The target is the small subunit of exodeoxyribonuclease 7 from Betaproteobacteria, with the sequence: MPASKAKTSTKTGDKDTLEPTLSFEQAFAELEGIVAQMESGQMPLEASLEAYKRGNLLLGFCQQSLADVEQQVKVLNERQQLAPFNTND

The starting design is a 90-residue minibinder, with the sequence: SPKIEAAKALSIFEFGAKNVEDLSNKHMIKVLKMIFRILRRYASPETVKRLERMIKKAEEAAGKDPEKARRLIKEALEEFYKTIKEIMNQ

Structure prediction before any mutation:
Amino acid sequence: MPASKAKTSTKTGDKDTLEPTLSFEQAFAELEGIVAQMESGQMPLEASLEAYKRGNLLLGFCQQSLADVEQQVKVLNERQQLAPFNTND
Amino acid sequence: SPKIEAAKALSIFEFGAKNVEDLSNKHMIKVLKMIFRILRRYASPETVKRLERMIKKAEEAAGKDPEKARRLIKEALEEFYKTIKEIMNQ
């Protein structure tokens, strides 16, 4: 594990932030793991509430990732048909 | 609490329903399984069996008939929503 990644993960802020390099598949897999952990019944109430918060953050990331990919495909298609294209959707 | 758990299930359901046309069948089946893992503790045994069967049917179709799998996924989402609402109203 690279030292720079460890330094990034040692932020004192909170669990509400996502790593800058998070991929859709990593976020989706983390969400799956959170759900499996909640089912196991080994989470105290406070941890369960934090897992709910983290899960919602991951869901939002997955949603945005899908929207970004769709928009990127639209831009590439429009560039192939229309020369001047100066907006990001 | 059942209300918190139903809220978690509803959040995952809303993600799945909003993206059912854009997510792969494999990802959608994983969405259904996540919702199922939450609901099976609070739904009747009959409901649990029904939901599990719907997931299995969608999963079997996904490798063979993607259009059928998509239909089954949408049907499963409808039943999952009803179950979430029932648990929330307890």

The site lies mainly on the target's helices. Binder helix 1 runs along target Tyr52, Leu59, Gln63 and Leu66, while helix 2 covers target Phe24, Phe28, Leu31 and Val35. This largely hydrophobic surface is accompanied by the acidic target residues Glu25, Glu32, Glu39 and Glu70. All structures and binding outcomes described here are computed, not measured.

## Round 1: Asp22 to Lys

With Asp22 to Lys engineered into the binder, the target is predicted to find it a tighter partner. The aspartate, in helix 1, holds a negative charge close to target Glu70, whereas lysine rests against that glutamate and forms a salt bridge. Relief of the charge repulsion is a likely source of the gain. Lys22 is carried forward.

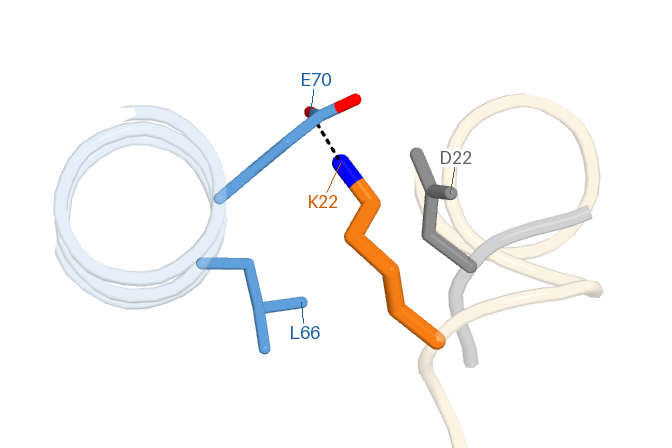
Binder Asp22 to Lys near target Leu66 and Glu70, with the old side chain gray, the new one orange and target residues blue. Here and below, any dashes link polar atoms that lie close in one sampled model; a bond that most other predictions lack is treated as absent in the text.

## Round 2: Lys30 to Tyr

For Lys30 to Tyr, predicted binding deteriorates sharply relative to the running best. The lysine, in binder helix 2, lies against target Phe28 and Glu32. The tyrosine variant cannot be placed reliably on the target, so its contacts are unknown. A rigid, neutral ring may be a poor substitute for a flexible cation beside a glutamate. The mutation is discarded.

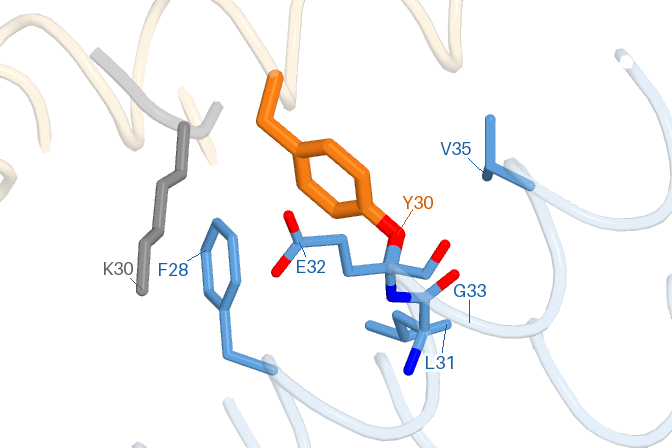
Binder Lys30 to Tyr, with target Phe28, Leu31, Glu32 and Val35.

## Round 3: Lys30 to Arg and Ile38 to Leu

If Lys30 to Arg and Ile38 to Leu go ahead together, the running best is expected to be outperformed as a binder. Arg30 keeps the lysine's contacts with target Phe28 and Glu32 and adds salt bridges to Glu25 and Glu32. Binder Leu38, also in helix 2, meets target Val35 as isoleucine does. Arginine's broad, charged tip plausibly suits the neighbouring carboxylates, although neither mutation is tested alone and the credit cannot be divided. Both are carried forward.

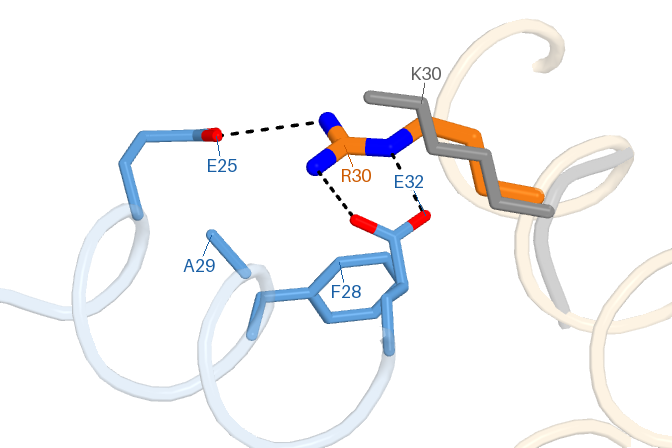
Binder Lys30 to Arg, with target Glu25, Phe28, Ala29 and Glu32.

## Round 4: Lys8 to Leu

As modelled, Lys8 to Leu is a gain for binding. The lysine, in helix 1, sits against target Met38, Tyr52 and Gly55, with hydrogen bonds to Asn56 and the Tyr52 backbone. Leucine gives up those bonds but preserves the packing. Along the same helix, binder Ile4 now reaches target Ser48, binder Ser11 bonds to target Asn56, and binder Ile12 meets target Leu31. Elsewhere, binder His27 loses touch with target Phe24.

Leucine probably avoids the cost of partly burying a charge and lets the helix settle more closely. It joins the running best.

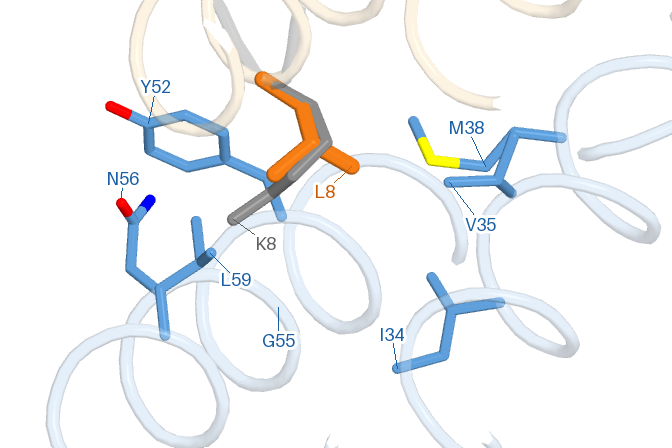
Binder Lys8 to Leu, with the old binder laid onto the new pose near target Met38, Tyr52, Gly55 and Asn56.

## Round 5: Ile12 to Arg

As far as predicted binding goes, Ile12 to Arg is severely detrimental. The isoleucine extends from helix 1 to target Leu31 and Leu59, and with arginine in its place no dependable arrangement of the complex emerges. The likely difficulty is fitting a long, charged side chain against leucines that offer nothing to compensate for its lost hydration. Ile12 stays.

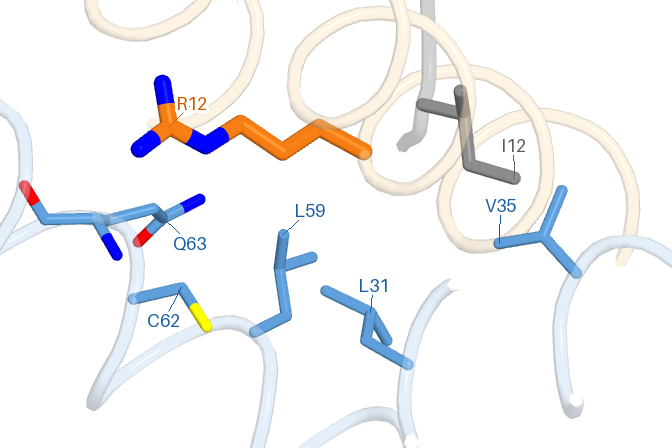
Binder Ile12 to Arg, with target Leu31, Val35, Leu59 and Cys62.

## Round 6: Pro66 to Ala

The Pro66 to Ala variant's engagement with the target is expected to remain steady. Binder Pro66, in helix 4, only grazes Gly13 and Asp14 in a target loop. Alanine rests on Gly13, while binder Arg70 loses its hydrogen bond to that residue's backbone. These peripheral changes appear to matter little, and the running best keeps its proline.

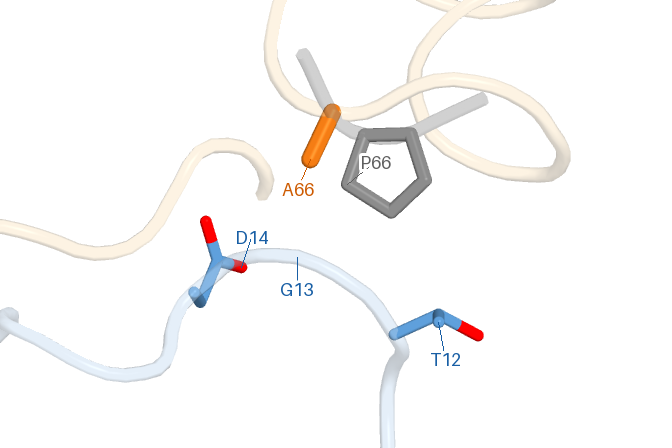
Binder Pro66 to Ala, with target Thr12, Gly13 and Asp14.

## Round 7: Arg37 to Lys

If Arg37 to Lys is introduced, the target is predicted to find the binder an essentially unchanged partner. The arginine, in helix 2, lies across target Val35, Ala36 and Glu39 and forms a salt bridge with the last. Lysine still touches Val35 and Glu39 but lacks the bridge, which therefore seems dispensable, at least while a long, positive side chain remains. Arg37 is retained.

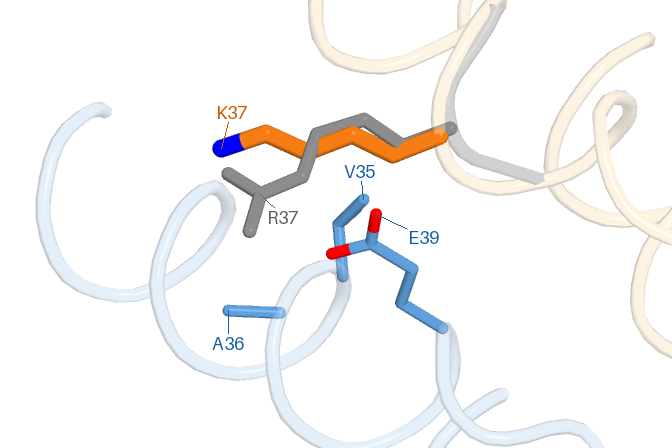
Binder Arg37 to Lys, with target Val35, Ala36 and Glu39.

## Round 8: Leu8 to Lys and Leu23 to Val

For Leu8 to Lys combined with Leu23 to Val, computed binding falls far below that of the running best. Lys8 recovers its hydrogen bonds to target Asn56 and the Tyr52 backbone, but the contacts that binder Ile4, Ser11 and Ile12 acquire in round 4 disappear. In the binder loop after helix 1, the shorter Val23 keeps target Leu66 but no longer reaches Phe24. Binder His27 and Arg30 regain packing against target Phe24 and Glu32, respectively.

Round 4 suggests that restoring the lysine accounts for part of the loss. The valine may add to it, but is never examined separately. Neither mutation is kept.

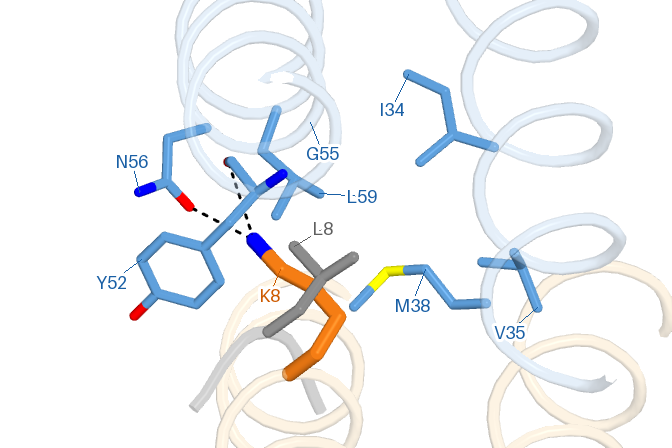
Binder Leu8 to Lys, with target Met38, Tyr52, Gly55 and Asn56.

## Round 9: Ala7 to Val

If Ala7 to Val goes ahead, the running best is expected to be roughly matched as a binder. Both side chains lean on target Tyr52 from helix 1. Valine's extra bulk finds no new partner, which may be why it brings no advantage. Ala7 remains.

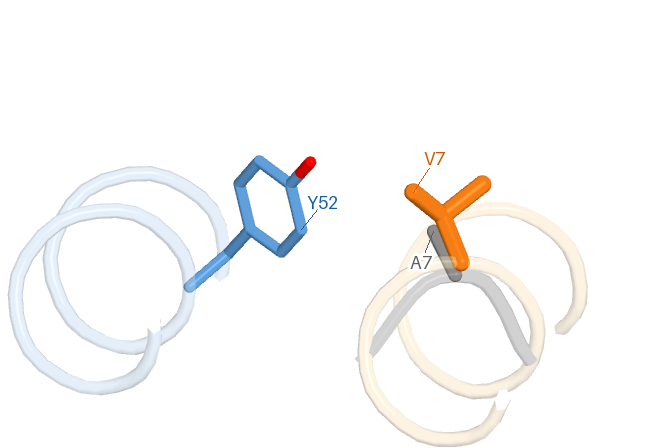
Binder Ala7 to Val, beside target Tyr52.

## Round 10: Asn25 to His

Judging by the prediction, Asn25 to His is of little consequence for binding. The asparagine, early in binder helix 2, touches target Asp14 and hydrogen-bonds to it through the binder backbone. Histidine preserves this arrangement and adds further hydrogen bonding to Asp14. Such bonding to a loop may gain little over bonding to water, and the mutation is not adopted.

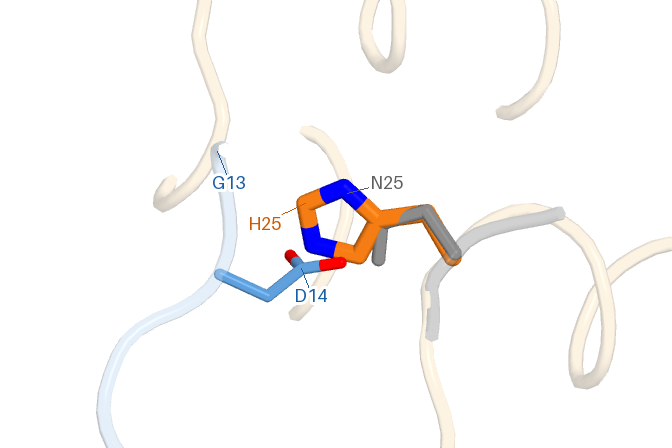
Binder Asn25 to His, with target Gly13 and Asp14.

## Round 11: Lys22 to Phe

As far as modelled binding goes, Lys22 to Phe is neutral. In the running best, the lysine pairs with target Glu70, touches target Leu18 and shares a backbone hydrogen bond with that leucine. Phenylalanine instead lies against target Leu66, Val69 and Glu70. Binder His27 regains target Phe24, while binder Asn25 lets go of target Asp14 and binder Arg70 loses its bond to target Gly13.

New packing may offset the lost polar contacts. The tie also suggests that the salt bridge matters less than the absence of a negative charge. Lys22 stays.

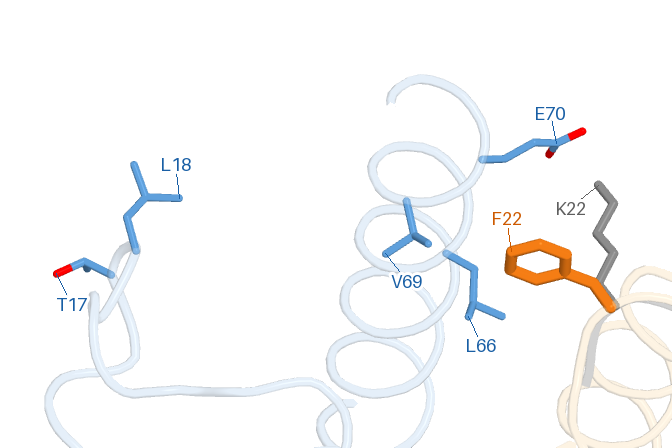
Binder Lys22 to Phe, with target Leu18, Leu66, Val69 and Glu70.

## Round 12: Glu67 to Lys and Arg70 to Lys

With Glu67 to Lys and Arg70 to Lys, engagement with the target is predicted to hold steady. In binder helix 4, Glu67 only brushes target Thr10, Lys11 and Gly13, whereas Arg70 bonds to the backbone of target Thr12 and Gly13 and forms a salt bridge with Asp14. Neither lysine makes a lasting contact. This attachment to the target loop thus appears to contribute little, and the running best is unchanged.

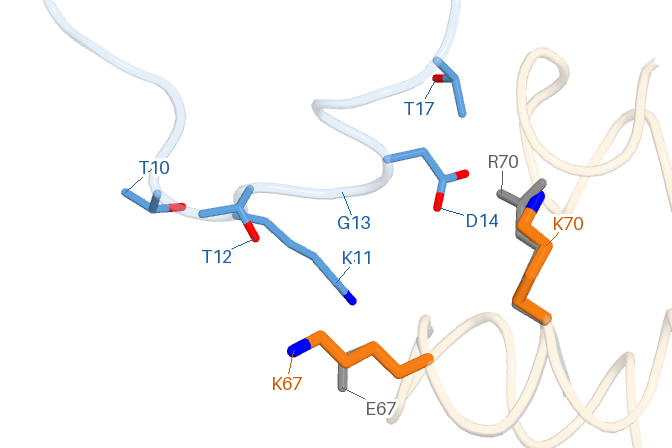
Binder Arg70 to Lys and Glu67 to Lys, with target Thr10, Lys11, Thr12, Gly13 and Asp14.

## Round 13: Ser11 to Gln and Arg40 to Tyr

When Ser11 to Gln and Arg40 to Tyr are built in, the target is expected to find much the same partner. In helix 1, serine's hydrogen bond to target Asn56 gives way to glancing contacts with Tyr52, Asn56 and Leu59. In helix 2, tyrosine replaces arginine's salt bridge to target Glu39 with a hydrogen bond and packing. Binder Arg70 also settles against target Gly13. The effects may be individually small or may cancel, and neither mutation is carried forward.

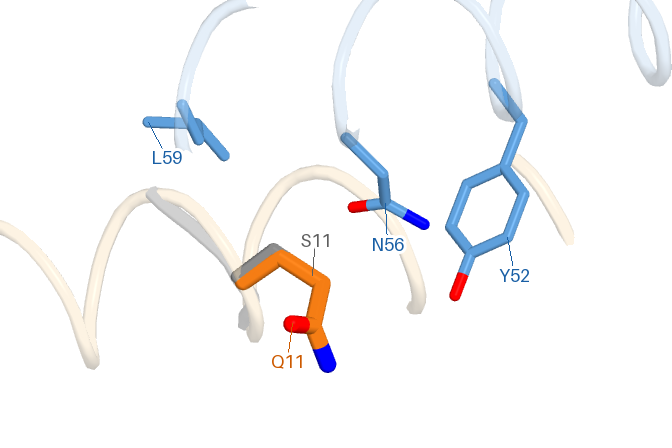
Binder Ser11 to Gln, with target Tyr52, Asn56 and Leu59.

## Round 14: Asn25 to Gln

For Asn25 to Gln, computed binding persists at about the level of the running best. Glutamine loses the asparagine's hold on target Asp14 and finds no stable alternative. Binder Arg70 also loses its bonds to target Gly13 and Asp14, which again suggests that this loop is a minor part of the site. Asn25 is retained.

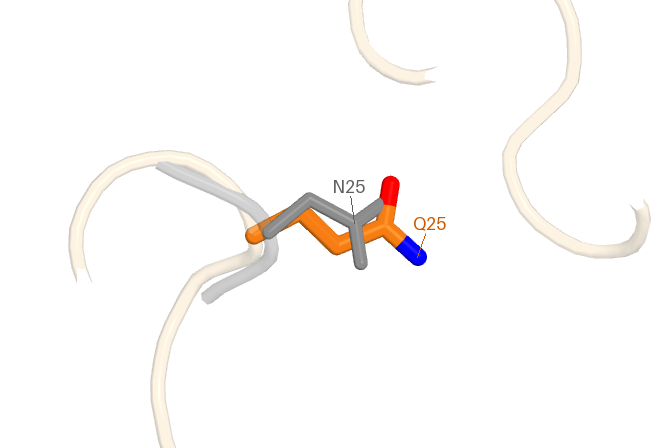
Binder Asn25 to Gln, with the old binder laid onto the new pose and no target residue near enough to draw.

## Round 15: Glu5 to Asn and Arg41 to Lys

If Glu5 to Asn and Arg41 to Lys are both made, the variant is predicted to bind about as well as the running best. In helix 1, Glu5 rests on target Met38, whereas asparagine bonds to that residue's backbone. In the loop after helix 2, Arg41 skims target Glu39, Ser40 and Gly41, whereas lysine touches Ser40 and bonds to its backbone. Binder Arg40 gains packing against target Glu39. The contacts do not explain why these additions bring no benefit, and both mutations are set aside.

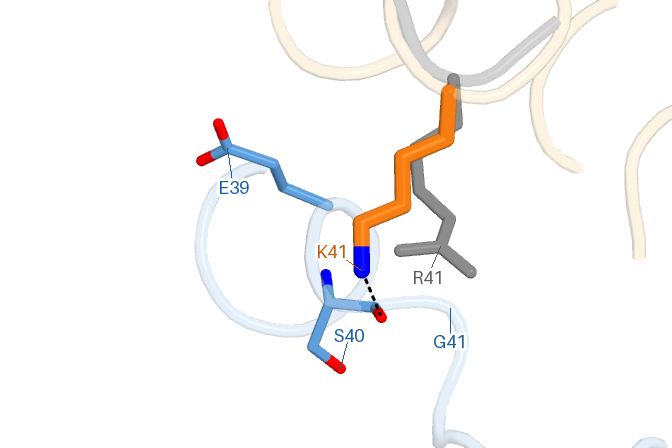
Binder Arg41 to Lys, with target Glu39, Ser40 and Gly41.

## Round 16: Ala7 to Gly

On the computed evidence, Ala7 to Gly makes little difference to binding. Removing the methyl group leaves only faint contact with target Tyr52. Together with the valine result, this suggests that packing from binder position 7 carries little weight. Ala7 is kept.

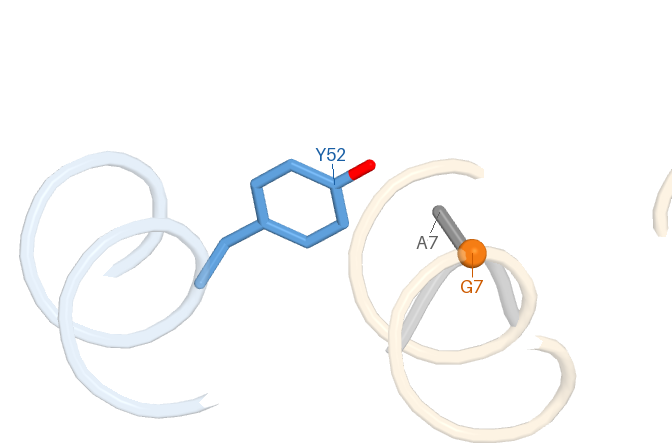
Binder Ala7 to Gly, beside target Tyr52.

## The resulting design

The overall best design dates from round 4 and combines Lys8 to Leu, Asp22 to Lys, Lys30 to Arg and Ile38 to Leu. It is predicted to bind far better than the start, through a confidently modelled interface.

Its sequence is: SPKIEAALALSIFEFGAKNVEKLSNKHMIRVLKMIFRLLRRYASPETVKRLERMIKKAEEAAGKDPEKARRLIKEALEEFYKTIKEIMNQ

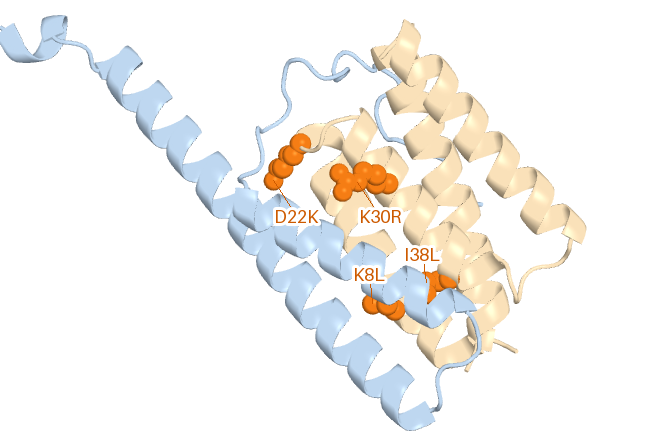
The whole final complex, with the target pale blue, the binder pale orange and the side chains that differ from the start as orange spheres.

The predictions favor a hydrophobic centre, with binder Leu8 against target Met38 and Tyr52, and binder Ile12 against target Leu31 and Leu59. Binder Phe15, Val31 and Met34 extend this surface but are never varied, while Leu23 and Leu38 are assessed only alongside other mutations. Near the target's glutamates, the predictions favor lysine or phenylalanine over aspartate at binder position 22, and a flexible cation at position 30, with Arg30 and Leu38 the best combination tried. Binder positions 7 and 25, helix 4 and the residues facing target Glu39 tolerate the changes made without benefiting from them. The features to avoid in the binder are a positive charge at position 8 or 12, an acid at position 22 and tyrosine at position 30.